User: The site on this plasmid partition protein from Borreliaceae is mostly helical, with oily and aromatic side chains lying among lysines and glutamates. How can a nanobody cover the nonpolar parts while accommodating the charges beside them?

The target sequence is: MRMIEGYSFYKVSEAQEILKNKFDYKITKSHLRYKLEVFECYIRIGNIMMIPEDFLKYLTLSLVLFKKNEKYKIEIKKEIKEKMPKFRELIKKG

The starting nanobody is: QVQLVETGGGLVQPGGSLRLSCTASGFTIKDEIMTWYRQAPGKQRELVAVISPTGRITNYTDSVRGRFTISRDNTKNMVYLQMNSLKPEDTAVYYCNVYYSSSWGQGTQVTVSS

A model of the two together, with the target as the first chain:
């Protein structure tokens, strides 16, 4: 876990463990990377995918609470896109 | 101190209405996904409703869809649950929470009985 100005960022392996331990949701790293690409809910730092905690929350809405509902997927992606510039700026500073 | 306090529960007849309120203190809810859960006696706590930070995304468990409405007022740091057409099976303790949090308040009791 990496923190920048009070915001938490996770590697894929850390996000996988959170899904398993907190939500009893088992997912392979390969499948998780695919979902991260679908939702565009990560920032790349060098060769590493970093997932803002806020976006992991949106991802778990889709995967755990509202799975297979295409309407919510579209709206979740829209909110992620609106919030992404904030996290890109945080990463530049750190 | 970070707190969420649920109010507005009570005893109501079937078909009646209640409005639950959730007041947050010690943090701002404006960037949080907010939820209502409920727990009936002898049952696991279950999700009732969820609302995104902007209010653009709402969803409900099937048993309350069309009867309950979640809303938020970020300027007052509050979340609401409007419950209409209440049924005996809605009897439970209702909890407000930040999505992703494992910390729970005391909740507010809703009892629907003839």

Reply: Burying nonpolar surface generally helps, whereas taking a polar group out of water costs energy unless it finds a partner. Every structure and change in binding here is predicted, not measured. Numbering runs sequentially along each chain, with no antibody scheme. Every swap is in the binder, and each design is compared with the template, the best design so far.

User: If the starting nanobody acquires Ser52→Met and Asn59→Met in CDR2, which way would binding move?

Reply: Upward, most likely, and by a lot. Binder Ser52 hydrogen bonds to target Glu79, whereas Met52 lies against target Tyr58, Leu61 and Glu79. Binder Met59 gives up the asparagine's hydrogen bond to target Tyr72, but still touches that ring and Phe66 and also reaches Ile76. Better nonpolar coverage plausibly outweighs the losses, which include a salt bridge to target Lys57, though this design cannot separate the swaps. Both enter the template.

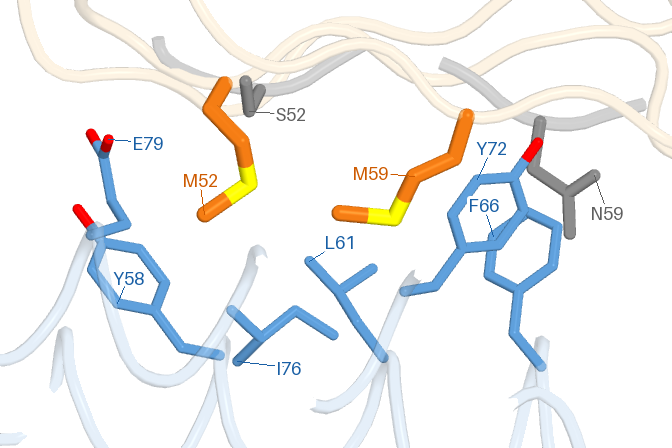
Ser52→Met and Asn59→Met are shown with old side chains in gray, new ones in orange, and target Tyr58, Leu61, Phe66, Tyr72, Ile76 and Glu79 in blue. These views use one predicted model apiece and draw its polar contacts as dashes; only those that persist from model to model count as bonds in the text.

User: Predict the consequence of Pro53→Tyr for target engagement.

Reply: Probably weaker engagement. This CDR2 proline only grazes target Tyr58, while tyrosine rests against it and forms a hydrogen bond. However, binder Met52 loses touch with target Leu61, so proline's rigidity may help position the loop. Proline stays.

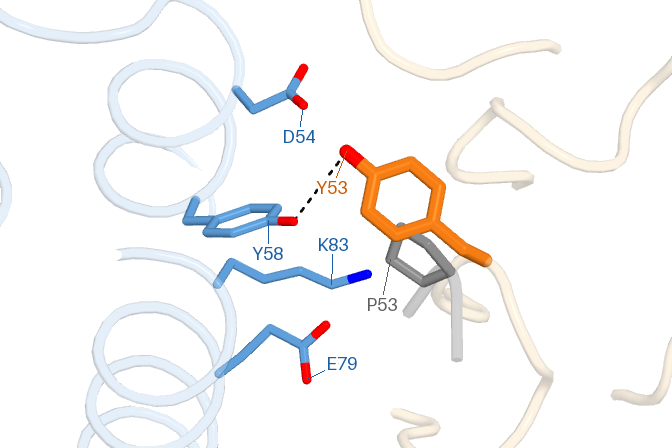
Pro53→Tyr is shown with target Asp54, Tyr58, Glu79 and Lys83.

User: State how Met59→Lys alters the interaction.

Reply: The predicted interaction is greatly diminished. Lysine still meets target Phe66 and Tyr72 but not Ile76, and the backbone hydrogen bond from binder Tyr60 to target Tyr72 disappears. A charged tip seems poorly suited to this nonpolar patch.

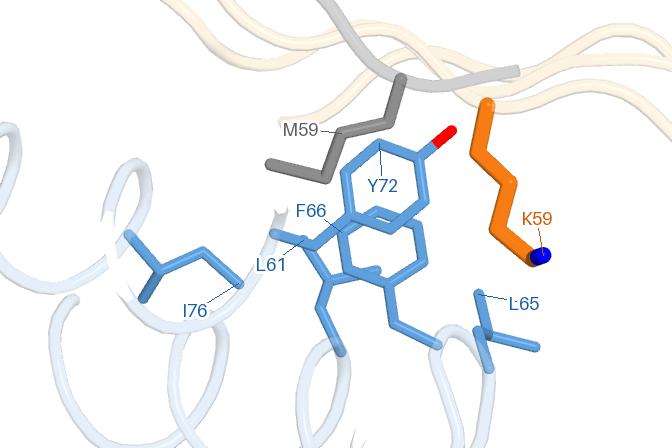
Met59→Lys is shown with target Leu61, Leu65, Phe66, Tyr72 and Ile76.

User: If the template acquires Met59→Arg, where would binding go?

Reply: Sharply downward, most likely. Arginine also keeps target Phe66 and Tyr72 while losing Ile76 and the same backbone hydrogen bond. Length alone apparently cannot replace methionine's uncharged surface, so the template keeps Met59.

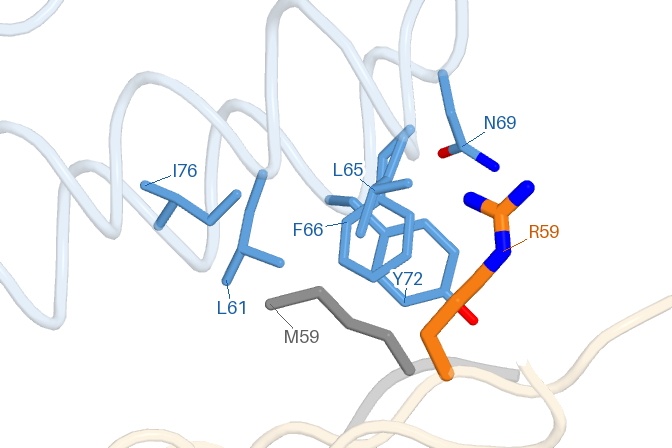
Met59→Arg is shown with target residues including Phe66, Asn69, Tyr72 and Ile76.

User: What would Tyr100→Met in CDR3 do to engagement?

Reply: Probably little or nothing. The tyrosine lies against target Lys22, Phe23 and Lys57, and methionine keeps the latter two. A flexible nonpolar chain seems an adequate substitute for this ring, but the template is unchanged.

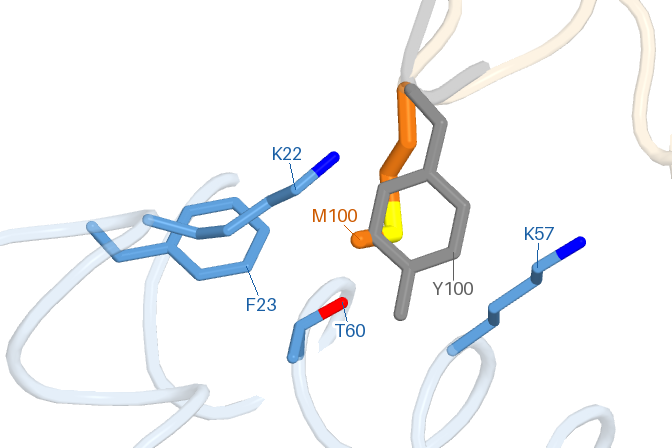
Tyr100→Met is shown with target Lys22, Phe23, Lys57 and Thr60.

User: How does Thr58→Ala alter the interaction?

Reply: It is predicted to leave it essentially unaltered. Either residue at this CDR2 position merely brushes target Tyr72, so there is presumably little to lose. Threonine remains.

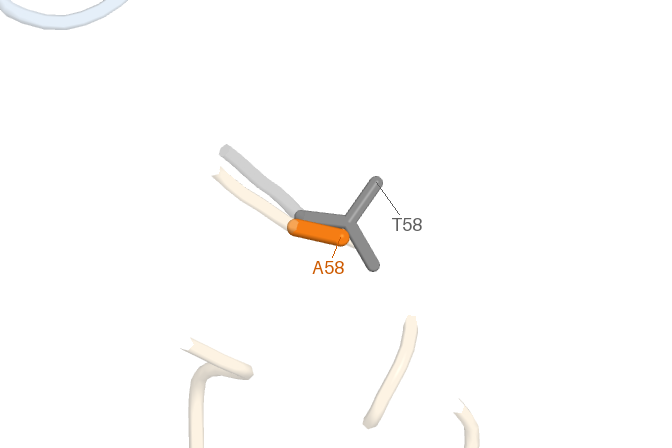
Thr58→Ala is shown with no target residue near enough to draw.

User: Suppose the template takes Tyr99→Ser and Tyr100→Gly together. Which way would binding move?

Reply: Far downward, most likely. In the template, Tyr99 contacts target Phe23, Lys57, Leu61 and Leu65 and hydrogen bonds to Thr60, while binder Tyr100 covers target Lys22, Phe23 and Lys57. The variant cannot be placed reliably on the target, so its contacts are unknown. Removing both rings probably strips away much of CDR3's binding surface, and neither swap is kept.

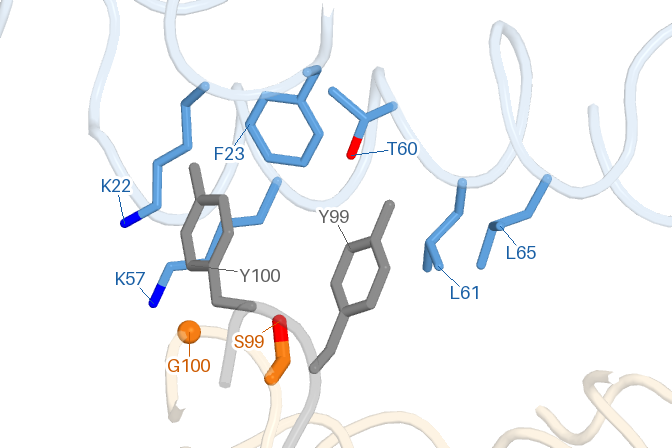
Tyr99→Ser and Tyr100→Gly are overlaid on the template's pose, with target Lys22, Phe23, Lys57, Thr60, Leu61 and Leu65.

User: Predict the consequence of Val50→Pro with Tyr99→Asn.

Reply: Probably much weaker engagement. In CDR2, proline touches target Leu61 where valine touches Phe66. Asparagine retains only target Lys57 among the tyrosine's partners, and binder Met59 slips off target Ile76. The missing ring, a backbone strained by proline, or both could be responsible. The template takes neither swap.

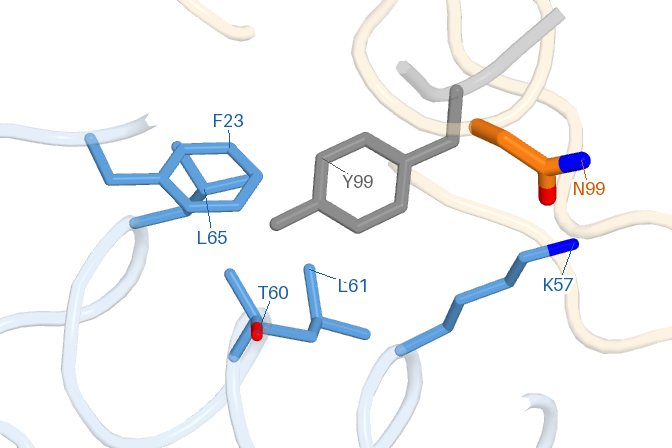
Tyr99→Asn is shown with target Phe23, Lys57, Thr60, Leu61 and Leu65.

User: State how Ile57→Thr in CDR2 alters the interaction.

Reply: The modelled interaction is enhanced. Isoleucine sits against target Glu75 and Glu79 with nothing to offer their carboxylates. Threonine touches Glu79 and hydrogen bonds to it, and binder Thr54 gains a hydrogen bond to the same glutamate. A small hydroxyl side chain apparently suits this acidic stretch, and Thr57 joins the template.

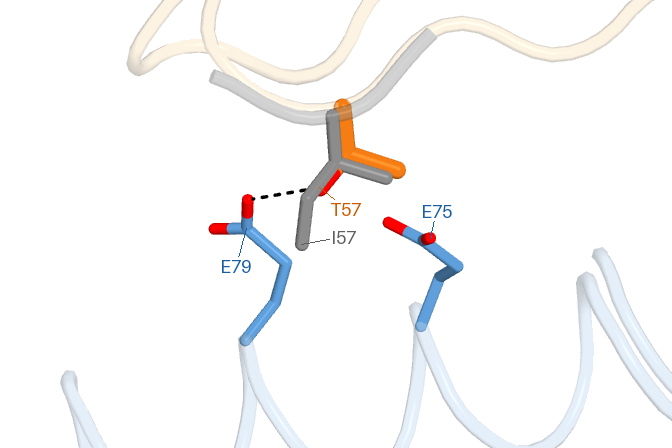
Ile57→Thr is shown with target Glu75 and Glu79.

User: If that template acquires Tyr100→Trp, which direction would binding take?

Reply: Upward, most likely. Here the tyrosine contacts target Lys22 and Phe23 and hydrogen bonds to the Lys22 backbone. Tryptophan keeps both neighbours and extends to target Ile18, Leu56 and Lys57. It also hydrogen bonds to target Thr60 and, through the backbone, to Lys22. The larger ring probably fills this space more fully than tyrosine or methionine, and Trp100 is carried forward.

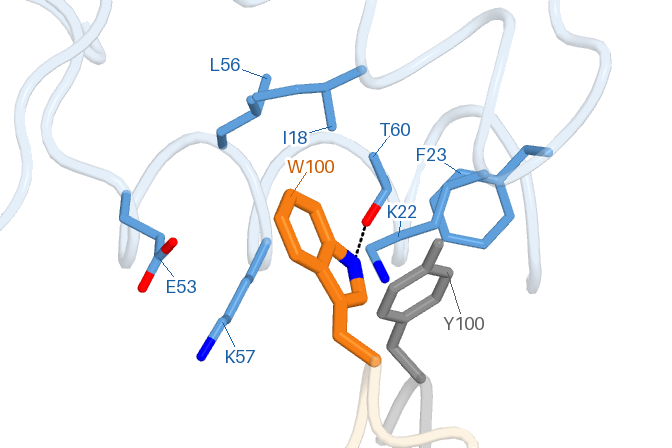
Tyr100→Trp is shown with target Ile18, Lys22, Phe23, Glu53, Leu56, Lys57 and Thr60.

User: What follows for engagement from Val50→Gly?

Reply: It probably weakens. Valine nestles against target Leu61 and Phe66, whereas glycine scarcely reaches Phe66. Binder Ile33 and Met59 pick up contact with target Leu61, but glycine may still leave a gap or loosen the backbone. Valine stays.

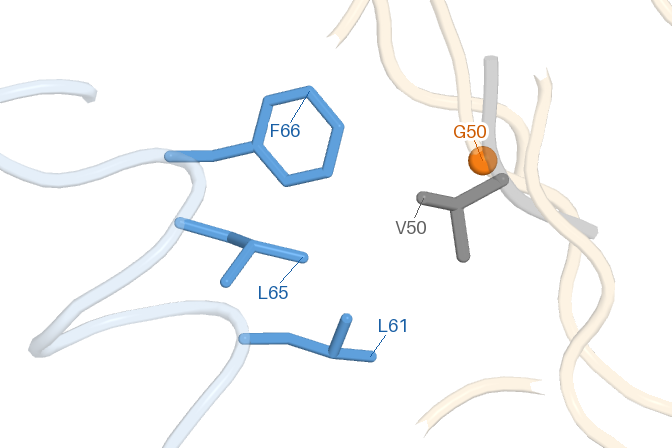
Val50→Gly is shown with target Leu61, Leu65 and Phe66.

User: How does Thr54→Ile in CDR2 change the interaction?

Reply: It is predicted to diminish it. Threonine touches and hydrogen bonds to target Glu79, while isoleucine leans on target Lys83 instead. A bulkier oily group may be a poor match for these charged surroundings, and the swap is dropped.

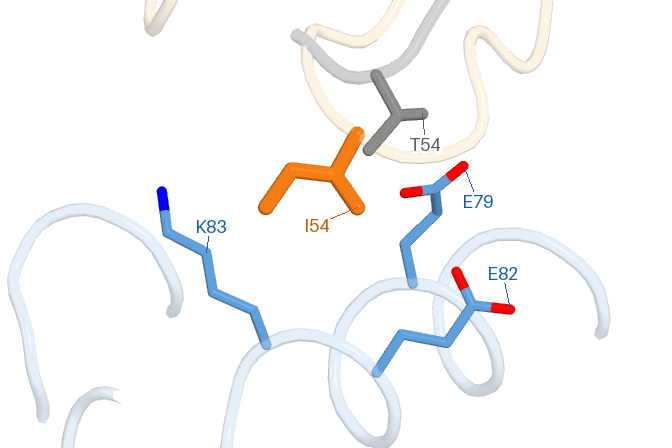
Thr54→Ile is shown with target Glu79, Glu82 and Lys83.

User: Suppose Met52→Ser restores the starting residue. Where would binding move?

Reply: Probably nowhere; it stays about flat. Serine gives up target Tyr58 and Leu61 but hydrogen bonds to Glu79, as binder Thr54 loses its own bond there. This suggests that Met59 supplies most of the gain from the paired methionines, although the surrounding sequence now differs. The template retains Met52.

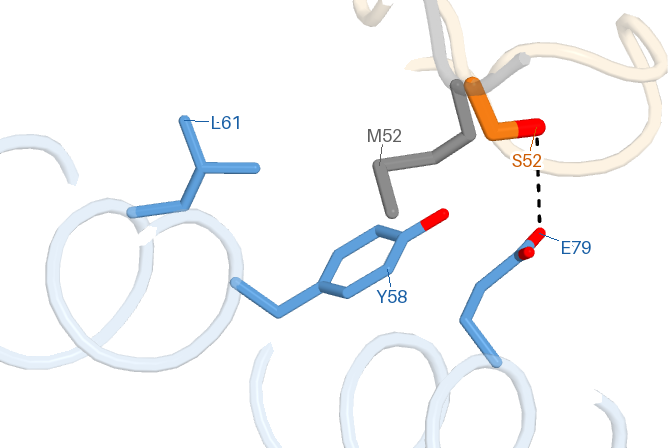
Met52→Ser is shown with target Tyr58, Leu61 and Glu79.

User: Predict the effect of Ile33→Phe in CDR1 on engagement.

Reply: Probably weaker engagement. Phenylalanine keeps isoleucine's contacts with target Lys57 and Tyr58 and adds Asp54 and Leu61. Meanwhile, binder Thr54 loses its hydrogen bond to target Glu79, and binder Thr57 leaves target Glu75. The ring may nudge CDR2 out of place, so isoleucine stays.

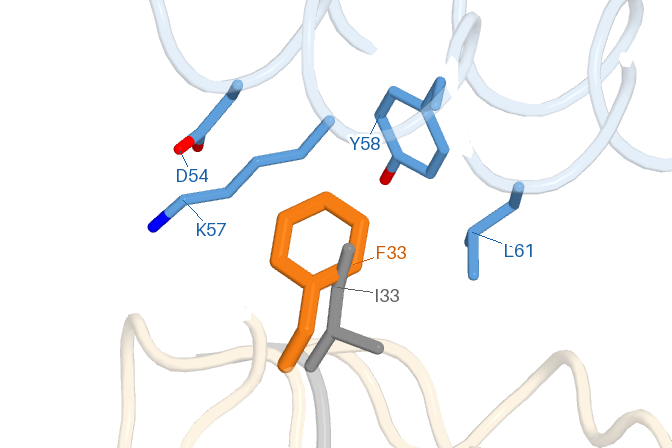
Ile33→Phe is shown with target Asp54, Lys57, Tyr58 and Leu61.

User: State how Ile33→Tyr alters the interaction.

Reply: The computed interaction is greatly diminished. Tyrosine keeps target Lys57 and Tyr58 and hydrogen bonds to the backbone of target Asp54, but binder Thr54 again loses its bond to target Glu79. Both rings may be too bulky here, though the contacts do not explain why tyrosine fares worse. The template is unchanged.

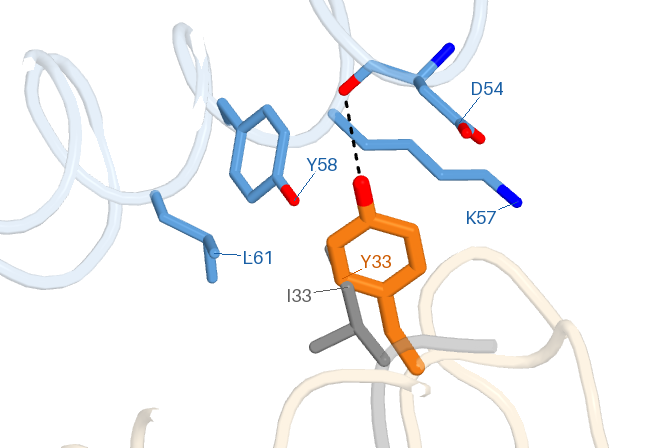
Ile33→Tyr is shown with target Asp54, Lys57, Tyr58 and Leu61.

User: If the template acquires Thr54→Pro, which way would binding move?

Reply: Probably neither way. Proline loses the hydrogen bond to target Glu79 and only skims Lys83, while binder Pro53 gains a backbone hydrogen bond to that lysine, which may compensate. The threonine's bond therefore looks dispensable, and its loss may not fully explain the isoleucine result. The template keeps Thr54.

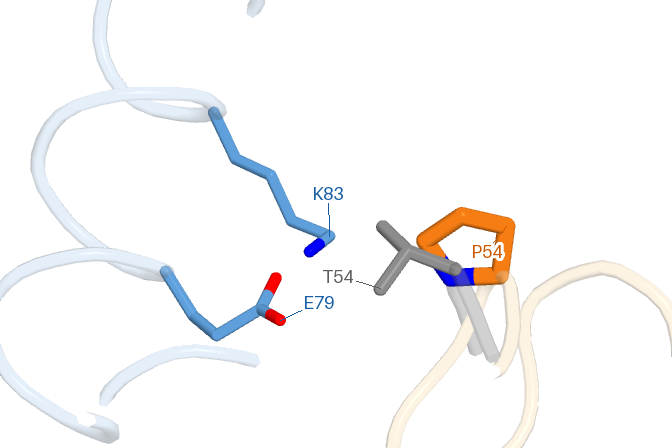
Thr54→Pro is shown with target Glu79 and Lys83.

User: Which design is best overall?

Reply: The one carrying Ser52→Met, Ile57→Thr, Asn59→Met and Tyr100→Trp. It is predicted to bind far better than the start, and its interface is modelled with confidence.

Its sequence is: QVQLVETGGGLVQPGGSLRLSCTASGFTIKDEIMTWYRQAPGKQRELVAVIMPTGRTTMYTDSVRGRFTISRDNTKNMVYLQMNSLKPEDTAVYYCNVYWSSSWGQGTQVTVSS

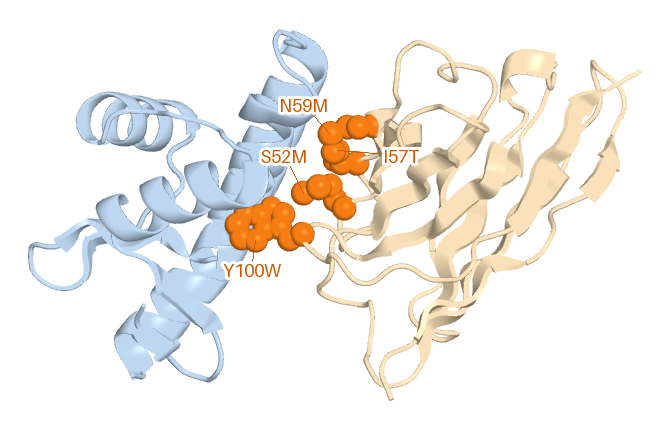
The whole final complex is shown with the target in pale blue, the binder in pale orange, and side chains that differ from the start as orange spheres.

User: What does this target want from a binder?

Reply: The predictions favor nonpolar coverage from CDR2 and CDR3, with a polar partner for the acidic stretch. On the binder, that means methionine at 59 against target Phe66, Tyr72 and Ile76, valine at 50 against target Leu61 and Phe66, and tryptophan at 100 reaching target Ile18, Phe23 and Leu56. Threonine at binder position 57 supplies a hydroxyl for target Glu79. Binder Tyr99 also looks central, although it is never changed alone.

Binder positions 52 and 58 are more forgiving, and 54 accepts threonine or proline. The predictions disfavor positive charge at 59, aromatic rings at 33, tyrosine at 53, isoleucine at 54, glycine at 50, and shrinking 99 and 100 together. They tend to favor added bulk only where it leaves the rest of the interface well seated.